# Substitutions in a minibinder against an Aquitalea KfrA domain protein

The binder covered two adjoining surfaces of the KfrA N-terminal DNA-binding domain-containing protein from Aquitalea: the largely hydrophobic face of a long helix, and a more charged patch of helices and loops nearer the N-terminus. Binder helix 1 followed the long helix, helix 2 crossed the charged patch, and helix 3 reached both.

Target sequence: MDNRMQVPTEVRDRIFSIANLLYEQSGRSEMPALDKVRELAGIDMVTASQVLKEWRKVLPASAAQLSGNTPEELSKIYNEMLSSVWECAKKIANQNLYAAQKSWEQERDELERLRLELSIAYDRQTQELIATQKQLSHQLSINTANENKLNQMLPKLHEFGTKAVSAQEKVTVLEETVQQLEHRLRTEPQESSFTPPQAADLANGAEAEQSDAGDRVSKFVKMS

Starting binder sequence: SRQARAFLRASQRFLDVIQQIIDAGDDDDELDGLEEELEDAYDDFLDVADAIIAAAWRRGDDDIDDALQSLIFLFYRGYSTGLAFMERRRSR

This is the structural model for those sequences.
């Protein structure tokens, strides 16, 4: 209720007519309900309340009031009003409390649901982190083992390379020696009935070294 | 609650005026001005009750609506009885 009443007389008269009709329909035993007056008049609640308030004031000034108004009757009405006021006040207070309690319970239940969802999401993310850390640790271990294996293999590869170069140098020298001996046999008288040199010794030596080295490298290299 | 306190204050004001009318009895000097005070208290009570009814209507609270409509009728009887009581005293 925030505006001064600016109600056209036509609207006021209509609401008064509706209020009178409802009052007579009840047999003058009930006040016209504010929400019924608003509905039937087709107006807003504020306007209906203002005009109906004026109607209620005019109604008590009617000549239809009871005439037997003794001190006992007034005291009786006073006590009825006092008792009824207290009961209404309790209803108003309890309804506001009940509505507030239901609203608080609904909000609490929603927050509890959200808390549970967050807890589940946190647990899932934590498990994913643990699994990822475990995978990382495993891969680092494999990498370290591979690094160690490579560090062990590099000196051996260098050693084999050095030995291969040395063997090749020996082959070269021996081939030169054979050619020199073949040249001397060509320039000297042939003594073929005498014990000839063993050419198989030179050939066998070179073949054996190459064959053994190839097989050992192939057998001892572990391929994944 | 704020509404319950406002309701109790307006109701108590009206009841206090009724009690003063009862206490005044036949004394015209004590009755002077009580009619205006009763009307003002009745008007104030109706304003508060209608505000609570409007709020109850928006919530769909038929129980409070029905209780207050019944109380308004009772206060109308109290107001009418009080006016009639004072009118009879002045007529003598």
């Amino acid at each position: 209720m925030d505006n001064r009443m600016q109600v056209p007389t036509e609207v006021r008269d209509r609401i008064f007519s509706i209020a009178n009709l409802l009052y007579e329909q009840s047999g003058r035993s009930e006040m016209p309900a504010l929400d019924k007056v608003r509905e039937l008049a087709g107006i807003d609640m504020v306007t209906a309340s203002q005009v109906l308030k004026e109607w209620r004031k005019v109604l008590p000034a009617s000549a239809a009031q009871l005439s037997g108004n003794t001190p006992e009757e007034l005291s009786k009405i006073y006590n009825e009003m006092l008792s009824s006021v207290w009961e209404c006040a309790k209803k108003i207070a309890n309804q506001n409390l009940y509505a507030a309690q239901k609203s608080w319970e609904q909000e609490r239940d929603e927050l509890e649901r959200l808390r549970l969802e967050l807890s589940i999401a946190y647990d899932r993310q934590t498990q994913e982190l643990i699994a990822t850390q475990k995978q990382l640790s495993h891969q680092l271990s494999i990498n370290t083992a591979n690094e160690n294996k490579l560090n062990q293999m590099l000196p051996k590869l260098h050693e084999f390379g050095t030995k291969a170069v040395s063997a090749q140098e020996k082959v070269t020298v021996l081939e030169e020696t054979v050619q020199q001996l073949e040249h001397r046999l060509r320039t000297e008288p042939q003594e073929s009935s005498f014990t000839p040199p063993q050419a198989a010794d030179l050939a066998n030596g070179a073949e054996a070294e190459q064959s053994d080295a190839g097989d050992r490298v192939s057998k001892f290299v572990k391929m994944s | 609650s704020r509404q319950a306190r406002a309701f109790l204050r307006a109701s108590q004001r009206f009841l206090d005026v009724i009690q003063q009318i009862i206490d005044a009895g036949d004394d015209d000097d004590e009755l002077d001005g009580l009619e205006e005070e009763l009307e003002d208290a009745y008007d104030d009570f109706l304003d508060v009750a209608d505000a609570i009814i409007a709020a109850a209507w928006r919530r769909g609270d038929d129980d409070i609506d029905d209780a207050l409509q019944s109380l308004i009728f009772l206060f109308y009887r109290g107001y009418s009885t009080g006016l009639a009581f004072m009118e009879r005293r002045r007529s003598r």

All structures and binding effects described here were computed, not measured. Each variant was compared with the parent sequence, meaning the best design at that point.

## Arginine 59 to glutamine and aspartate 61 to tyrosine

Binder Arg59, in helix 2, and Asp61, in the following loop, both grazed target Gln95. Set against the parent sequence, the variant was indistinguishable in predicted binding. Tyr61 rested against Gln95, but binder Asp63 lost its salt bridge to target Lys91, so gain and loss may have cancelled. Neither substitution was kept.

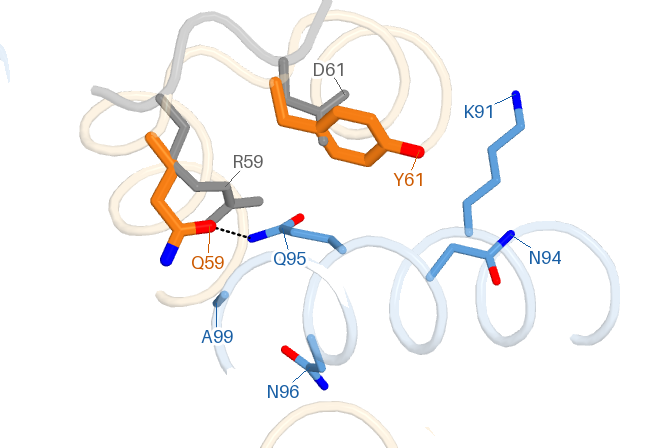
Arginine 59 to glutamine and aspartate 61 to tyrosine near target Lys91 and Gln95, with old side chains gray, new ones orange and target residues blue. Throughout, dashed lines are the polar contacts of just the one model drawn; some don't hold up in repeat predictions, and the text doesn't count them.

## Isoleucine 72 to leucine

Ile72, in binder helix 3, lay against target Arg56. The computed call was that binding stayed flat. Leu72 only brushed target Met31 and Arg56, suggesting that a snug fit here was not essential. Isoleucine stayed.

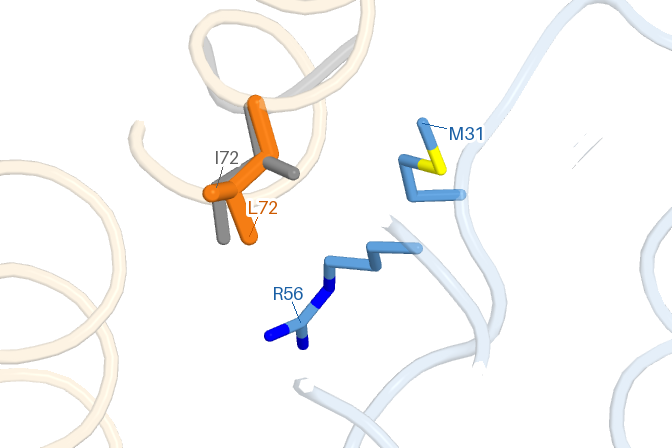
Isoleucine 72 to leucine, beside target Met31 and Arg56.

## Aspartate 65 to glutamine and phenylalanine 85 to leucine

In binder helix 3, Asp65 sat near the like charge of target Asp35, while Phe85 touched target Thr70, Pro71 and Leu74. The variant was expected to bind more tightly than the parent sequence, and replaced it.

Gln65 removed the charge conflict, Leu85 met target Asn69, Thr70 and Pro71, and binder Arg88 gained a hydrogen bond to the backbone of target Asn69. Reduced repulsion, a better fit to this loop, or both could explain the gain.

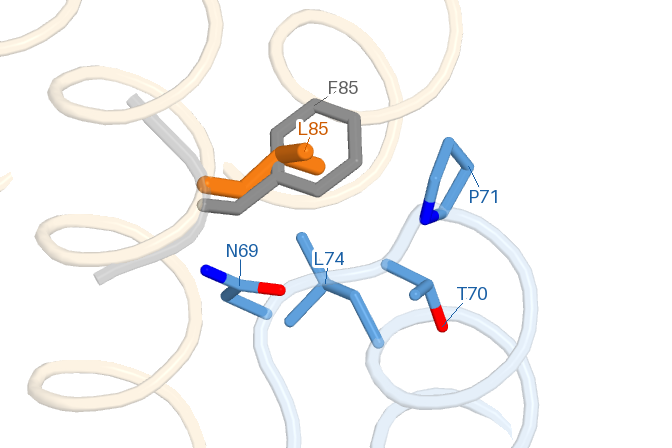
Phenylalanine 85 to leucine, with target Asn69, Thr70, Pro71 and Leu74.

## Glutamine 69 to asparagine

Gln69, in binder helix 3, contacted target Ala33. The modelled complex held together more tightly than that of the parent sequence, and the substitution was carried forward. Binder Asn69 still touched Ala33, and binder Tyr42 picked up contact with target Lys57. The shorter amide may have suited the target loop better, though these contacts did not clearly explain the gain.

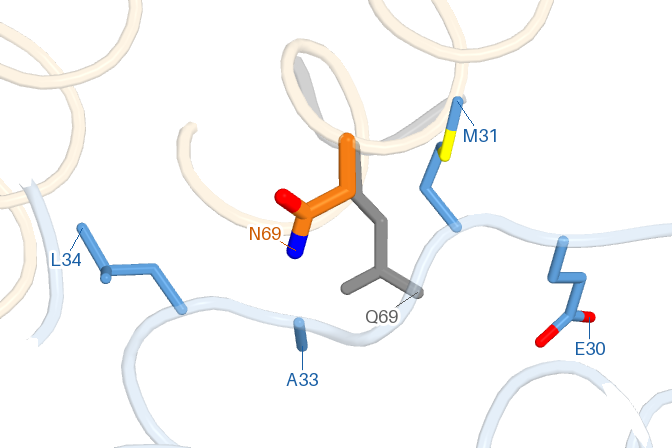
Glutamine 69 to asparagine, near target Met31 and Ala33.

## Alanine 4 to valine and glutamine 19 to arginine

In binder helix 1, Ala4 touched target Ala93 and Gln19 skimmed target Tyr78. The prediction for the pair: likely on par with the parent sequence. Val4 additionally reached target Ile92 and Arg19 leaned on Tyr78, but binder Ser1 lost its hydrogen bond to target Asn96, perhaps offsetting the added packing. The variant was set aside.

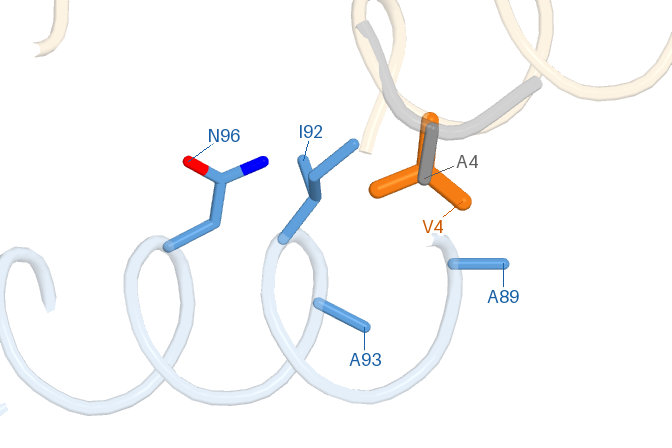
Alanine 4 to valine, beside target Ile92, Ala93 and Asn96.

## Alanine 4 to valine and alanine 54 to isoleucine

Binder Ala4, next to target Ala93, was now changed together with Ala54 of helix 2, which scarcely reached target Met45. The predicted result was a better binder, and both substitutions entered the parent sequence.

Val4 again added target Ile92, while Ile54 settled against target Leu34 and Met45. Binder Tyr42 gained a hydrogen bond to the backbone of target Arg56, and binder Tyr76 bonded to target Gln65 and the Pro60 backbone. Since the earlier Val4 pairing had been neutral, hydrophobic filling by Ile54 was a plausible explanation, but neither substitution was tried alone.

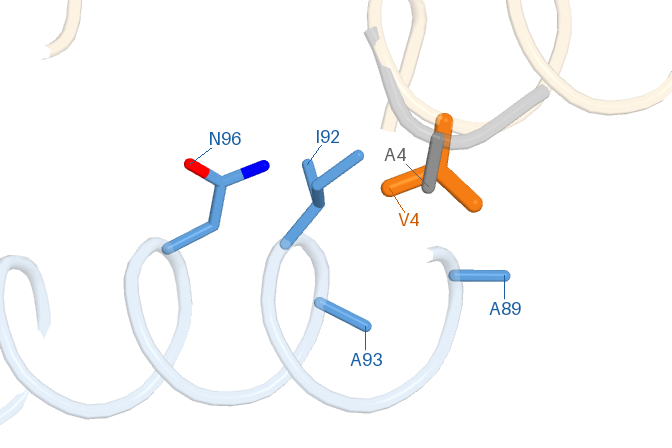
Alanine 4 to valine, with target Ala89, Ile92 and Ala93.

## Tryptophan 57 to aspartate and phenylalanine 73 to alanine

Trp57, in binder helix 2, lay across target Arg38 and Met45, and Phe73, in helix 3, met target Ser29 and Met31. Compared with the parent sequence, predicted binding was far inferior, and the pair was dropped.

Asp57 formed a salt bridge with Arg38 and still touched Met45, while Ala73 retained only Met31. Binder Tyr42 lost its hold on target Arg56 and Lys57. The new charge pair apparently could not make up for removing two aromatic side chains.

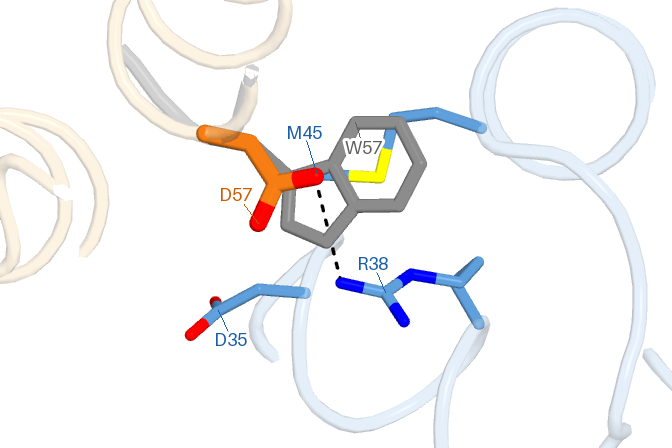
Tryptophan 57 to aspartate, near target Asp35, Arg38 and Met45.

## Phenylalanine 73 to alanine and leucine 85 to tyrosine

Binder Phe73 touched target Ser29 and Met31, and Leu85 lay along the target loop from Asn69 to Pro71. The computed call was that binding went sharply down, so neither substitution was kept.

Ala73 again lost Ser29. Tyr85 traded target Asn69 for target Leu74, which lost contact with binder Ile21. Losing the Phe73 ring was a likely cause, being shared with the previous variant, though the bulkier tyrosine may have contributed.

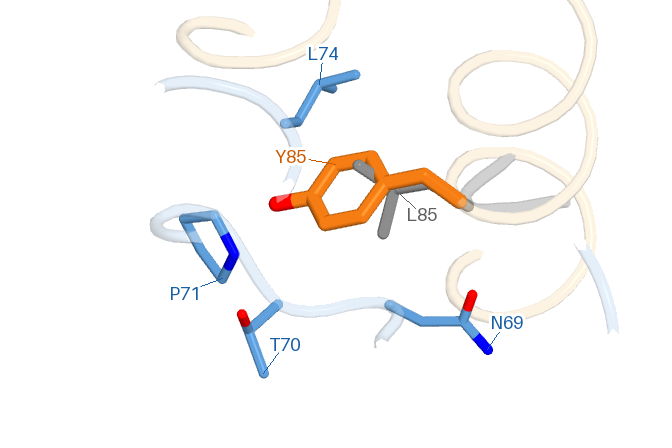
Leucine 85 to tyrosine, with target Asn69, Thr70, Pro71 and Leu74.

## Leucine 71 to tyrosine and threonine 81 to isoleucine

In binder helix 3, Leu71 faced target Ser84, Val85 and Cys88, and Thr81 faced target Leu74 and Ile77. The variant was expected to bind less tightly than the parent sequence, which was retained.

Both new side chains kept the same partners, but binder Leu68 shifted from target Cys88 to Ile92, and binder Asp63 lost packing against target Lys91. Extra bulk may have crowded the closely fitted helices.

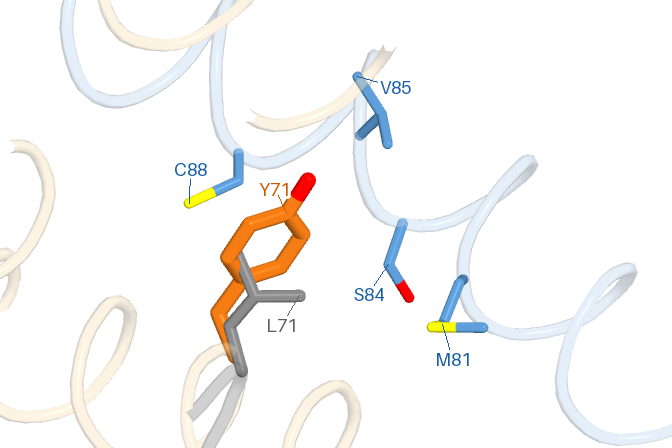
Leucine 71 to tyrosine, beside target Ser84, Val85 and Cys88.

## Phenylalanine 75 to isoleucine and serine 80 to leucine

Also in binder helix 3, Phe75 spanned target Met81 and Val85, and Ser80 touched target Ala61. The modelled complex was less tightly bound than that of the parent sequence, and the pair was discarded.

Ile75 no longer reached Val85, Leu80 met target Pro60 and Leu66, and binder Tyr76 lost its hydrogen bond to target Gln65. Either thinner hydrophobic packing or a disturbed loop contact could have been responsible.

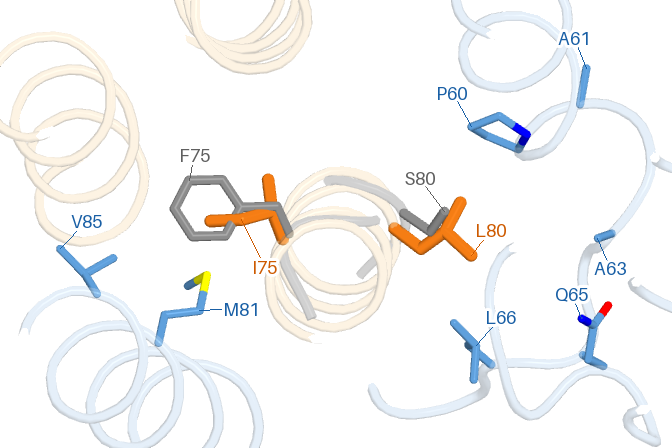
Phenylalanine 75 to isoleucine and serine 80 to leucine, with target Pro60, Ala61, Leu66, Met81 and Val85.

## Phenylalanine 73 to isoleucine and serine 80 to leucine

Both binder residues faced target loops, Phe73 at Ser29 and Met31, and Ser80 at Ala61. The prediction: likely a much poorer binder than the parent sequence, which stayed unchanged.

Ile73 touched target Glu30 instead, Leu80 moved to target Ala63 and Ala64, and binder Asp43 lost its salt bridge to target Lys53. Hydrophobicity alone seemed insufficient at position 73, although Leu80 may have shared the blame.

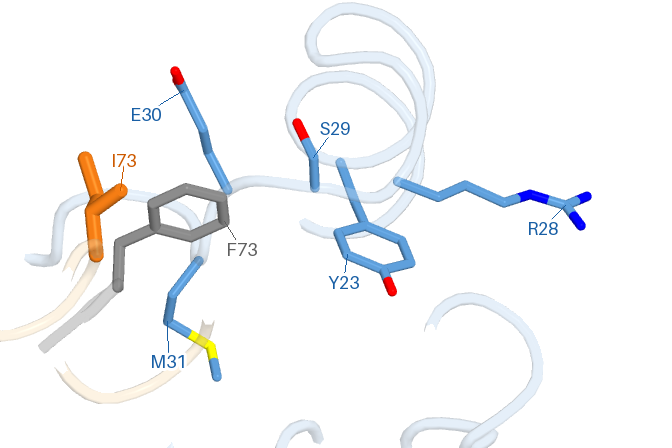
Phenylalanine 73 to isoleucine, near target Ser29, Glu30 and Met31.

## Isoleucine 22 to valine

Ile22, in binder helix 1, contacted target Leu74 and Ser75. No change in binding was predicted. Val22 gave up Ser75 but kept Leu74, suggesting that the hydrophobic contact mattered more. The parent sequence retained isoleucine.

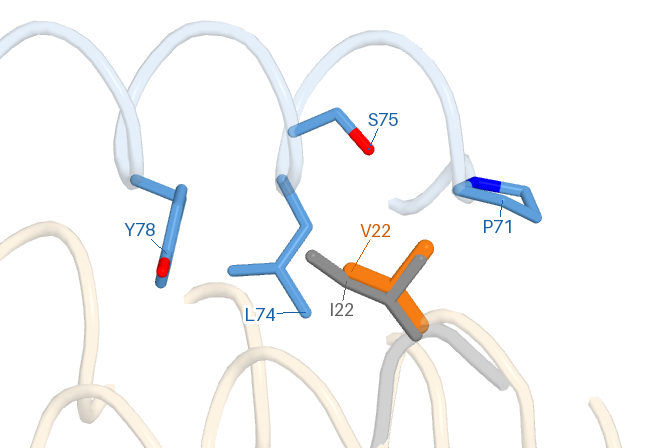
Isoleucine 22 to valine, beside target Leu74 and Ser75.

## Arginine 77 to valine and serine 80 to glutamine

In binder helix 3, Arg77 formed a salt bridge with target Glu80, and Ser80 sat against target Ala61. Set beside the parent sequence, the variant showed indistinguishable computed binding and was not adopted.

Val77 exchanged the salt bridge for contact with target Ile77. Binder Gln80 touched target Ala61 and Gln65 and hydrogen-bonded to the backbone of target Leu59. The bridge may have been dispensable, or the new contacts may have compensated.

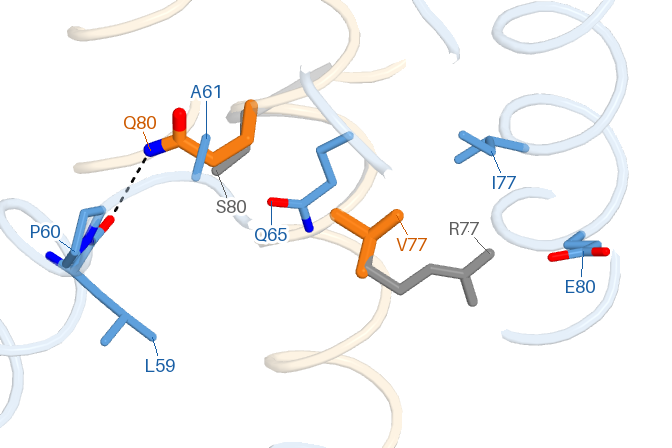
Arginine 77 to valine and serine 80 to glutamine, with target Leu59, Ala61, Gln65, Ile77 and Glu80.

## Glutamine 3 to histidine and phenylalanine 73 to valine

Gln3, in binder helix 1, made glancing contact with target Ile92 and Asn96, while Phe73 rested on target Ser29 and Met31. The computed call was that binding fell steeply, and the pair was dropped.

His3 brushed only Ile92, Val73 shifted to target Glu30, and binder Leu46 lost contact with target Lys53. Because position 3 was peripheral, the missing ring seemed the likelier cause.

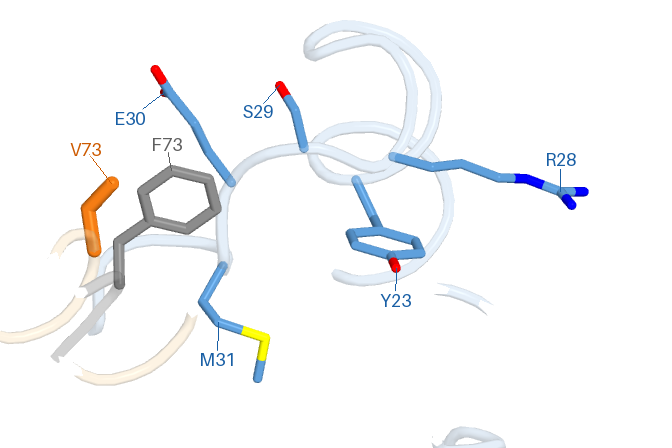
Phenylalanine 73 to valine, near target Ser29, Glu30 and Met31.

## Phenylalanine 73 to asparagine

Binder Phe73, the partner of target Ser29 and Met31, was here replaced alone. The variant was expected to bind less tightly than the parent sequence and was not kept.

Asn73 touched target Glu30 and hydrogen-bonded to the Met31 backbone, which perhaps softened the loss. As in every variant lacking Phe73, binder Tyr42 lost its contacts with target Arg56 and Lys57, suggesting that the ring also helped to seat helix 2.

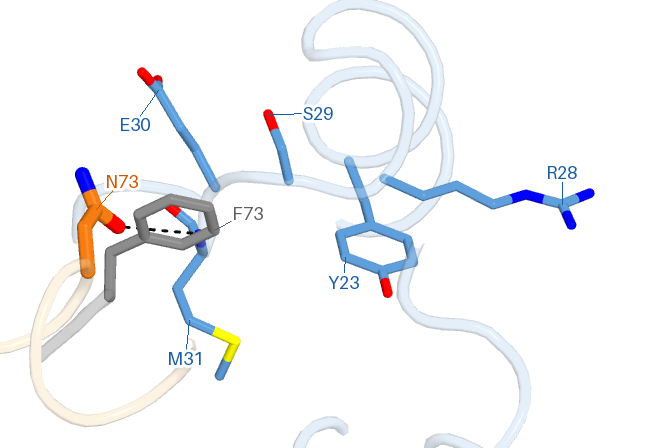
Phenylalanine 73 to asparagine, with target Tyr23, Ser29, Glu30 and Met31.

## The resulting design

The best design carried alanine 4 to valine, alanine 54 to isoleucine, aspartate 65 to glutamine, glutamine 69 to asparagine and phenylalanine 85 to leucine. Its predicted binding was far better than that of the starting binder, and its interface was modelled with confidence.

Final binder sequence: SRQVRAFLRASQRFLDVIQQIIDAGDDDDELDGLEEELEDAYDDFLDVADAIIIAAWRRGDDDIQDALNSLIFLFYRGYSTGLALMERRRSR

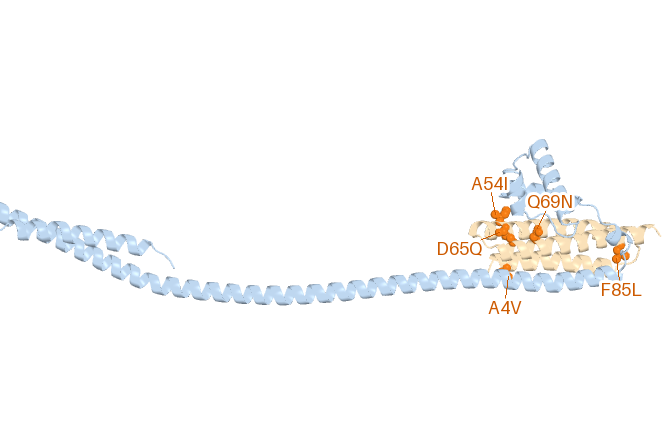
The whole final complex, with the target pale blue, the binder pale orange and side chains that differ from the start as orange spheres.

## What the target wanted from a binder

The predictions favored a design that covered the target's long helix with hydrophobic side chains, including binder Phe7, Leu15, Ile18, Leu71 and Phe75. On the charged patch, binder Asp43, Asp47 and Asp50 complemented target Lys53, Arg56 and Lys57, although these aspartates were never varied.

The clearest preference was for phenylalanine at binder position 73, against target Ser29 and Met31. Asparagine was favored over glutamine at binder position 69, and in the final model it hydrogen-bonded to the Met31 backbone. Paired substitutions gave more tentative support to larger aliphatic residues at binder positions 4 and 54, a neutral residue at 65 and leucine at 85.

The predictions argued against small, branched or polar replacements for binder Phe73. Less certainly, they disfavored an acid near target Asp35, added bulk at binder positions 71 and 81, and isoleucine at 75 combined with leucine at 80. Added contacts at the rim, or a new salt bridge or hydrogen bond, did not reliably improve modelled binding when existing interactions were lost in exchange.